The target is a STAS domain-containing protein from Pseudomonadota, and the sequence may represent just one domain of it.

Target sequence: MSQDAPRSWRPTTQLTFETAGEMRDAARRAVAEGARRIDLSEVPQADSAGLALLLDVCREAKRQKQSIDIVGLPDGLTSLADLYGVSDLLPLADSASA

The binder is a 125-residue nanobody, numbered sequentially along its chain.

Starting sequence: QVQLVESGGGSVQAGGSLRLSCAASGNNARILQMGWFRQGPGKEREGVASISISSGSTYYTDSVKGRFTISQDNAKNTIYLQMNSLKPEDTAMYFCAGLFLVPYPDGSKSLRFYWGRGTQVTVSS

Here is the predicted structure of the unmutated complex.
């Protein structure tokens, strides 16, 4: 890892209830190491627990006055965020990139 | 404030059974999903079983299918893990976890994931 490059957390496993323990540890490490981007483009599955974990990561970053963005949000998480009314809490990357 | 309290851990010989309980408490939070995780010595924490509170749908990791059963008692806000045919490799700290929809005074809601403190299960050969 270079201090000269943007730091990303780029999980490759599912972001779900059953992986939440592993993903919690990974997210904590990434935030502690200064991650500023969450890249979900390689996440094969995500559910409501995954959404809750993302929201927790974003809350912690905001508490530390850090800027974080999210890229590659799975369509399923977009739907869940709308369902629970939390879409505006996700710092999504510029939609013009679509 | 949401709290998750596990109980039912202990020591048992291989082939034996244990039943874990996890009671959820907290003002006005709605339980969406609850489950069990475990972490053995020198191993990663892994999901064991979960249950969607509204639908009753269950998930089990492959290594426990047919031996463990998750169930719920919604009147007590409690889930159980019946663990049968226990093996030494089931030895671990078992953690309850839950996904909650938590209301705030301003009328908004948030999705929160909470963890219990864990209960030890030890299976001797």
């Amino acid at each position: 890892m270079s201090q000269d490059a943007p730091r990303s957390w780029r999980p490759t496993t599912q972001l779900t209830f059953e992986t939440a323990g592993e993903m919690r540890d990974a997210a904590r490490r990434a935030v502690a190491e200064g991650a500023r981007r969450i890249d979900l483009s390689e996440v094969p599955q995500a559910d409501s627990a995954g959404l809750a974990l993302l929201l927790d990561v974003c809350r912690e970053a905001k508490r530390q006055k850090q800027s974080i963005d999210i890229v590659g949000l799975p369509d399923g998480l977009t739907s869940l965020a709308d369902l629970y009314g939390v879409s505006d809490l996700l710092p999504l990357a510029d939609s013009a990139s679509a | 404030q949401v709290q998750l309290v596990e109980s039912g851990g202990g020591s048992v010989q291989a082939g034996g059974s244990l039943r874990l309980s996890c009671a959820a408490s907290g003002n006005n939070a709605r339980i969406l999903q609850m489950g069990w995780f475990r972490q053995g010595p020198g191993k990663e924490r892994e999901g064991v079983a979960s249950i969607s509170i509204s639908s009753g749908s269950t998930y089990y990791t492959d290594s426990v299918k047919g031996r463990f059963t998750i169930s719920q008692d919604n009147a007590k806000n409690t889930i159980y893990l019946q663990m049968n045919s226990l093996k030494p490799e089931d030895t671990a700290m078992y953690f309850c976890a839950g996904l909650f929809l938590v209301p705030y005074p301003d009328g908004s809601k948030s999705l929160r994931f909470y963890w219990g403190r864990g209960t030890q299960v030890t299976v001797s050969s």

The site on the target combines helical residues, including Ala49, Ala52, Asp56, Arg59 and Tyr84, with loop residues such as Phe17, Glu18 and Asp47. All structures and binding effects here come from computer prediction, not laboratory testing.

Each variant is built on the template, the best design so far, and replaces it only if it does better. Residues belong to the binder unless marked as the target's.

In CDR2, Tyr59 touches target Glu18. In CDR3, Gly98 grazes target Phe17, Leu101 meets target Tyr84, and Leu111 rests on target Leu51, Ala52 and Tyr84. Is a variant with Tyr59 to Ser, Gly98 to Lys, Leu101 to Arg and Leu111 to Met a worse binder than the template?

Result: Yes, it is predicted to be far worse, with no reliable binding position. Two new charges beside aromatic rings may be responsible, though no mutation is isolated.

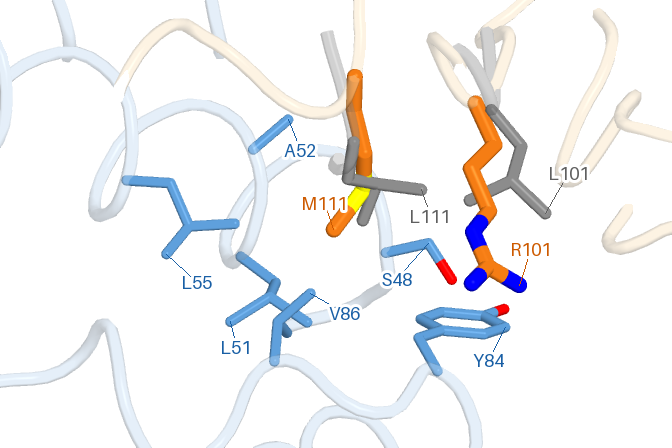
Leu111 to Met and Leu101 to Arg near target Leu51, Ala52 and Tyr84, with old side chains gray, new ones orange and target residues blue. The close-ups each come from a single predicted structure, whose polar contacts are dashed; the discussion ignores those that don't recur across predictions.

Also in CDR3, Leu99 contacts target Ser48 and Ala49, while Arg112 sits near the like-charged target Arg59. True or false: Leu99 to Ile, Leu111 to Ser and Arg112 to Glu strengthen binding.

Result: False; predicted binding weakens and the nanobody shifts. Ile99 meets target Phe17 and Ala49, Ser111 hydrogen-bonds to the backbone of target Ala52, and Glu112 finds no steady partner. The hydrogen bond probably cannot replace leucine's broad nonpolar contact.

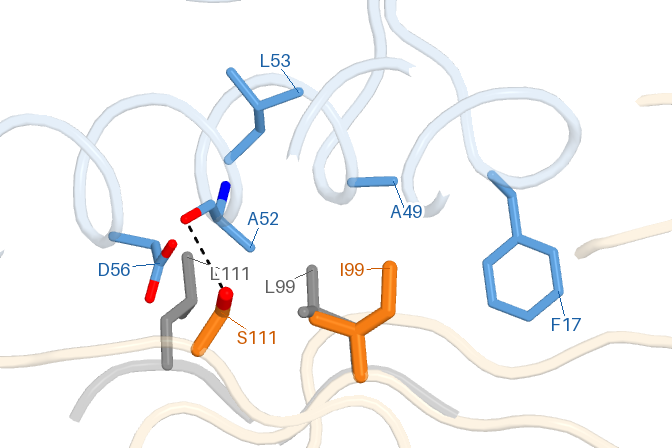
Leu111 to Ser and Leu99 to Ile near target Phe17, Ala49 and Ala52, with the template overlaid on the new pose.

Ser55 in CDR2 has no steady target contact. What happens to binding with Ser55 to Arg?

Result: Nothing really; the prediction is roughly unchanged. Arg55 also stays clear of the target, and a new salt bridge between framework Glu44 and target Arg29 brings no net gain.

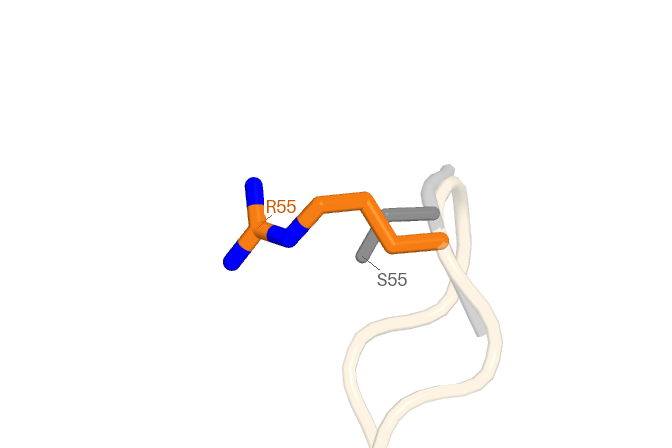
Ser55 to Arg, with no target residue close enough to draw.

Lys109 in CDR3 just brushes target Val86. If the template acquires Lys109 to Asn, which way does binding move?

Result: Upward, the prediction says, and this becomes the template. Asn109 hydrogen-bonds to the backbone of target Tyr84, so a short amide probably anchors the loop better than a long, flexible lysine.

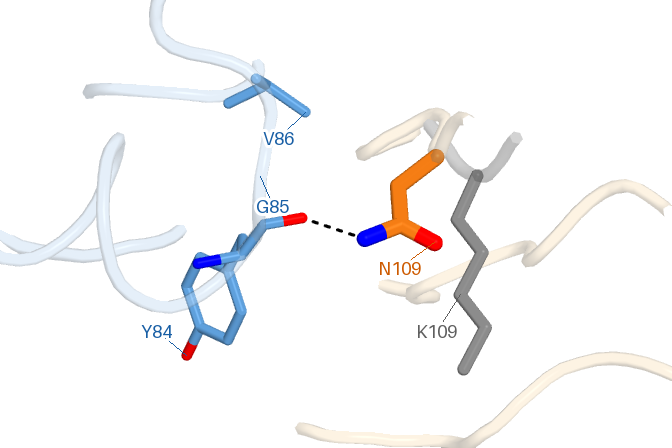
Lys109 to Asn beside target Tyr84, Gly85 and Val86.

Leu101 lies against target Tyr84. Is the Leu101 to Ile variant worse at binding than the template?

Result: Yes, it is predicted to be worse. Ile101 reaches the same ring, so the contacts leave this unexplained; branching nearer the backbone may fit less well here.

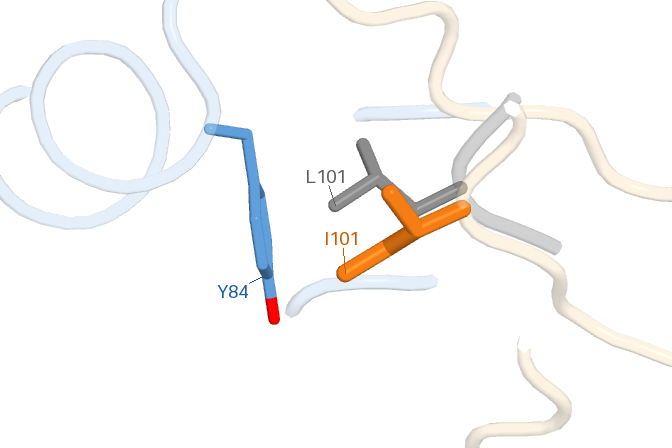
Leu101 to Ile beside target Tyr84.

Phe113 in CDR3 covers target Phe17, Ala20 and Ala49, while Tyr59, Leu99 and Asn109 hold the contacts described above. True or false: Tyr59 to His, Leu99 to Gly, Asn109 to Ser and Phe113 to Val strengthen binding.

Result: False; predicted binding is far weaker, with no dependable placement. Shrinking four contacting side chains probably removes too much interface.

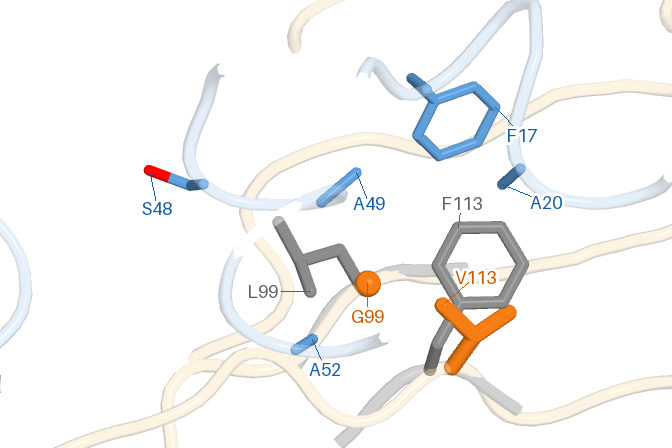
Phe113 to Val and Leu99 to Gly, overlaid on the template's pose near target Phe17, Ser48 and Ala49.

In CDR1, Ile31 has no steady contact, and Gln33 touches target Phe17, as Phe113 does. Leu101 still meets target Tyr84. What happens with Ile31 to Ala, Gln33 to Glu, Leu101 to Ile and Phe113 to Leu?

Result: Predicted binding improves, and all four enter the template. Glu33 keeps its contact despite nearing the negative target Glu18 and Asp47, and Leu113 retains only target Phe17. Leu99 now reaches that ring too, and Arg112 forms a salt bridge with target Asp56. These additions may explain the gain, but no single mutation can be credited.

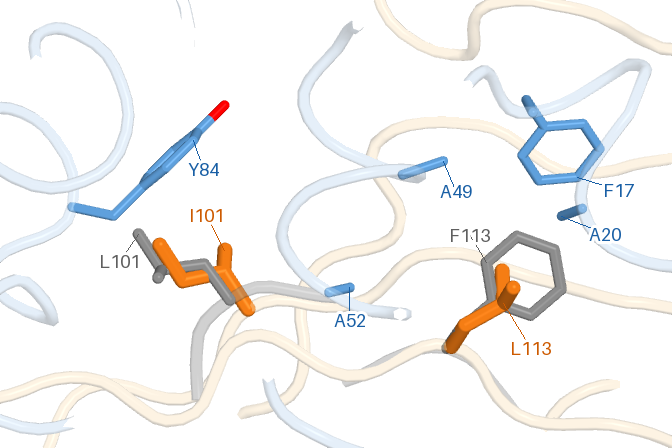
Phe113 to Leu and Leu101 to Ile near target Phe17, Ala49 and Tyr84.

Leu32 in CDR1 and Leu111 both contact target Tyr84, and Arg112 pairs with target Asp56. If the template acquires Leu32 to Ile, Leu111 to Asp and Arg112 to Lys, which way does binding move?

Result: Sharply downward in the prediction, leaving no trustworthy complex. The likeliest cause is aspartate's charge on the nonpolar patch that Leu111 covered.

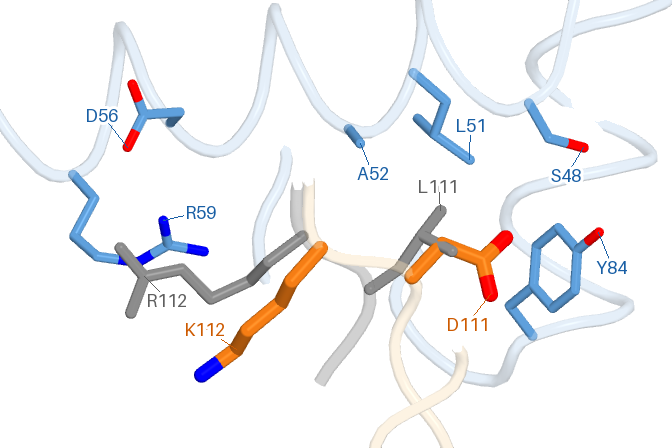
Leu111 to Asp and Arg112 to Lys, overlaid on the template's pose near target Leu51, Asp56 and Tyr84.

Glu33 leans on target Phe17, Gly35 in CDR1 skims it, and Arg112 has its salt bridge. Is a variant with Glu33 to Tyr, Gly35 to Leu and Arg112 to Phe a worse binder?

Result: Yes, far worse by prediction, with no settled binding position. The larger side chains may crowd target Phe17, and phenylalanine cannot form a salt bridge.

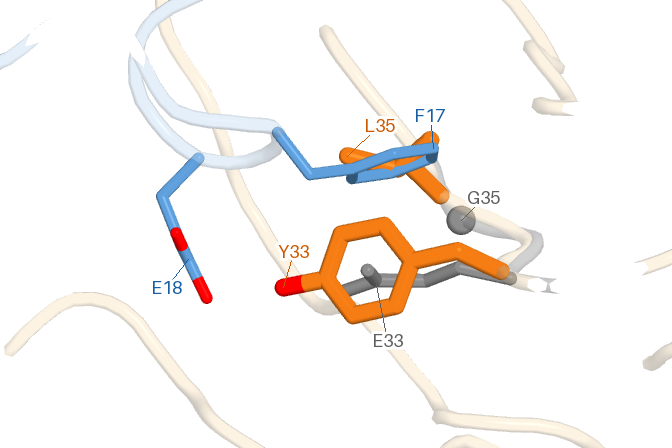
Glu33 to Tyr and Gly35 to Leu, overlaid on the template's pose near target Phe17 and Glu18.

Glu33 touches target Phe17; in CDR3, Pro103 has no steady partner and Ser108 grazes target Gly85. True or false: Glu33 to Gly, Pro103 to Tyr and Ser108 to Thr strengthen binding.

Result: False; modelled binding gets weaker. Gly33 hardly reaches the ring, and the other two make no lasting contact. Lost packing seems to outweigh any relief from charge repulsion.

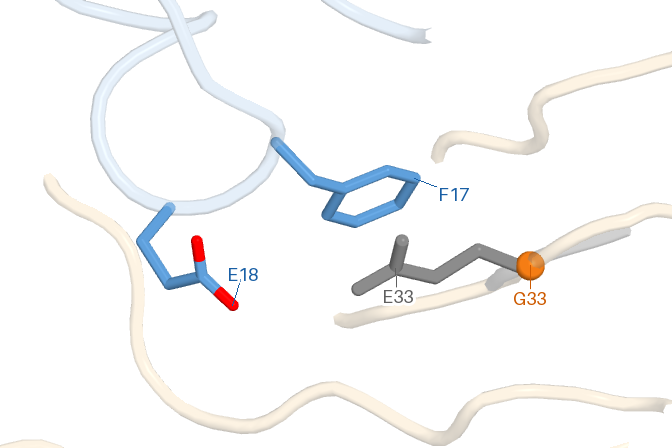
Glu33 to Gly near target Phe17 and Glu18.

Ala31 has no steady contact, Glu33 and Leu113 touch target Phe17, and Asn109 holds its hydrogen bond. What happens with Ala31 to Val, Glu33 to Gln, Asn109 to Lys and Leu113 to Phe?

Result: Predicted binding weakens. Phe113 regains target Ala20 and Ala49, but Lys109 loses the hydrogen bond, a plausible cause given the earlier single mutation there.

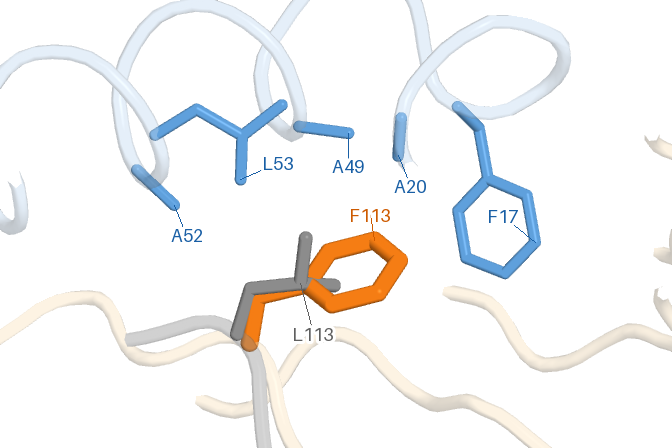
Leu113 to Phe near target Phe17, Ala20 and Ala49.

Glu33, Asn109 and Arg112 engage target Phe17, Tyr84 and Asp56, respectively. If the template acquires Glu33 to Thr, Asn109 to Gly and Arg112 to Gly, which way does binding move?

Result: Steeply downward, by prediction. Thr33 keeps its contact, but the hydrogen bond and salt bridge vanish, and Leu32 leaves target Tyr84. Two glycines may also loosen CDR3.

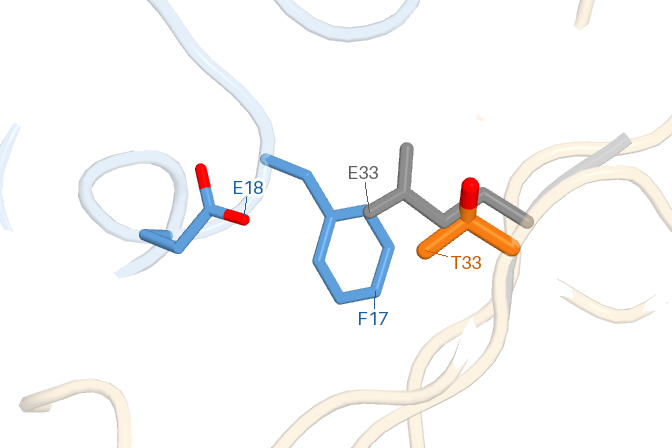
Glu33 to Thr near target Phe17 and Glu18.

Leu32 rests on target Tyr84. Is the Leu32 to Ile variant worse at binding than the template?

Result: Yes, it is predicted to be worse. Ile32 keeps that contact and Tyr59 gains a hydrogen bond to target Glu18, but Leu99 leaves target Phe17 and the Arg112 salt bridge breaks, which may account for the decline.

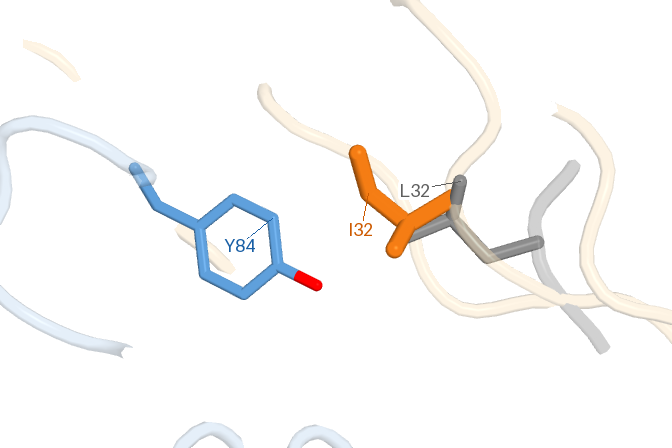
Leu32 to Ile beside target Tyr84.

Unlike Leu32 on target Tyr84, Ser57 in CDR2 and Val102 in CDR3 have no steady contacts. True or false: Leu32 to Ile, Ser57 to Arg and Val102 to Thr strengthen binding.

Result: True, predicted binding improves, and all three join the template. Ile32 stays on target Tyr84, while Arg57 and Thr102 find no steady partner. Since Ile32 alone does worse, one or both companions presumably help indirectly; the contacts do not show how.

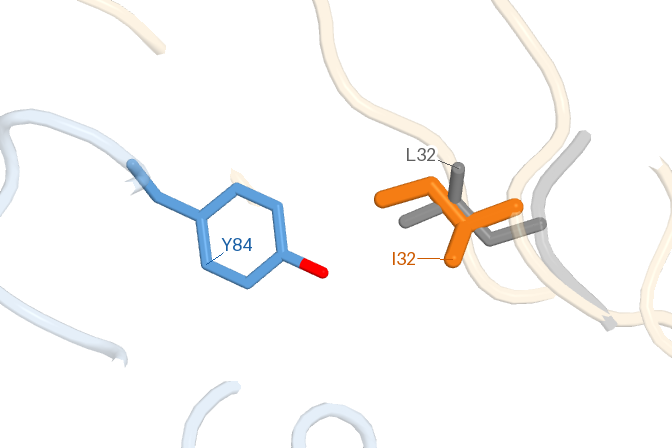
Leu32 to Ile next to target Tyr84.

Ser54 and Ser55 in CDR2 and Phe100 in CDR3 all lack steady contacts. What happens with Ser54 to Arg, Ser55 to Arg and Phe100 to Tyr?

Result: Very little; predicted binding stays about level, and the template stands. None of the new side chains engages the target, which probably explains the tolerance.

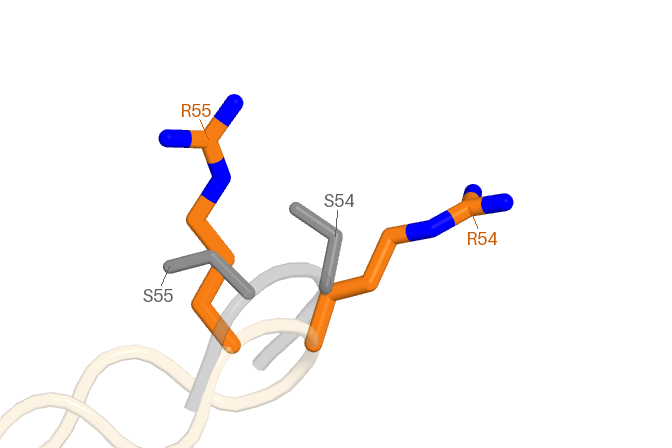
Ser54 to Arg and Ser55 to Arg, with no target residue close enough to draw.

Ala97 in CDR3 grazes target Phe17, while Ile101 and Asn109 engage target Tyr84. If the template acquires Ala97 to Leu, Ile101 to Val and Asn109 to Arg, which way does binding move?

Result: Probably nowhere; the prediction stays flat. Leu97 presses on target Phe17 and Leu113 moves onto target Ala49 and Ala52, but Val101 and Arg109 only brush target Tyr84. Gains and losses may cancel.

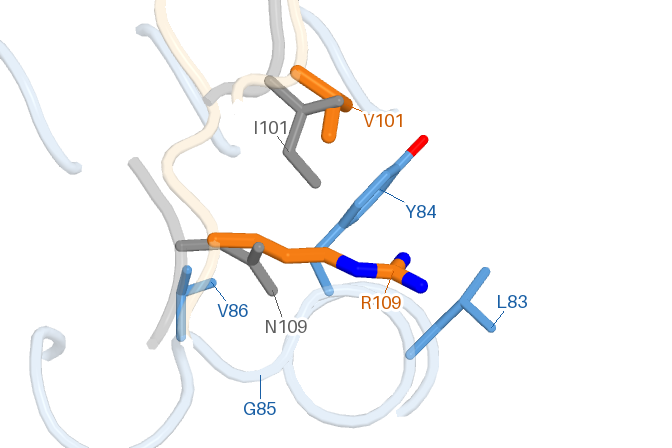
Asn109 to Arg and Ile101 to Val near target Leu83, Tyr84 and Val86.

Glu33 contacts target Phe17, while Ser55, Ser108 and CDR3's Pro105 have no steady partners. Is a variant with Glu33 to Gly, Ser55 to Arg, Pro105 to Asp and Ser108 to Thr a worse binder?

Result: Yes, far worse in the prediction. Gly33 again nearly loses the ring, and Thr108 merely skims target Gly85. Removing the proline may also unsettle the loop.

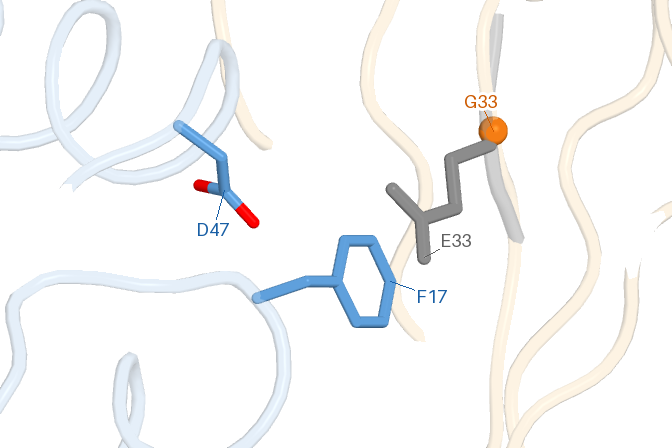
Glu33 to Gly near target Phe17 and Asp47.

The best design overall is the template carrying Ala31, Ile32, Glu33, Arg57, Ile101, Thr102, Asn109 and Leu113. It is predicted to bind far better than the start, through a confidently modelled interface.

Final sequence: QVQLVESGGGSVQAGGSLRLSCAASGNNARAIEMGWFRQGPGKEREGVASISISSGRTYYTDSVKGRFTISQDNAKNTIYLQMNSLKPEDTAMYFCAGLFITPYPDGSNSLRLYWGRGTQVTVSS

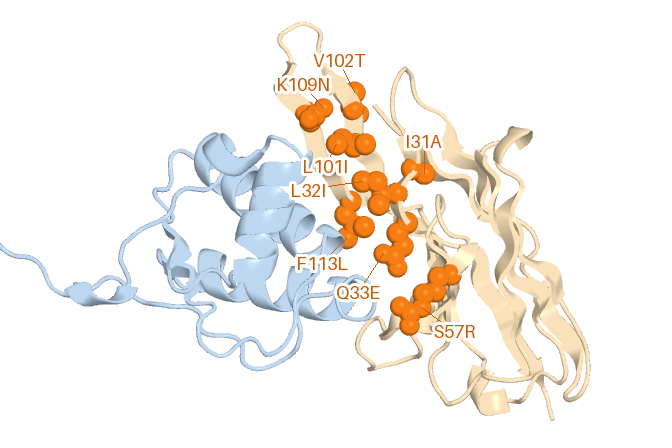
The final complex, with the target pale blue, the binder pale orange and side chains that differ from the start as orange spheres.

The predictions favor covering two aromatic residues on this target. Target Phe17 takes a medium-sized side chain at binder position 33 and a nonpolar one at 113, supported by framework Phe37. Target Tyr84 takes leucine or isoleucine at 32 and 101, with the choice depending on accompanying mutations, plus a backbone hydrogen bond from Asn109. Leu99 and Leu111 cover the helical surface around target Ala49 and Ala52. Arginine is favored at 112, although its salt bridge is absent from the final model.

The predictions disfavor combinations that put polar or charged residues at 111, glycine at 33, 99 or 112, or added bulk at both 33 and 35. Even swapping leucine for isoleucine deserves checking in each new context.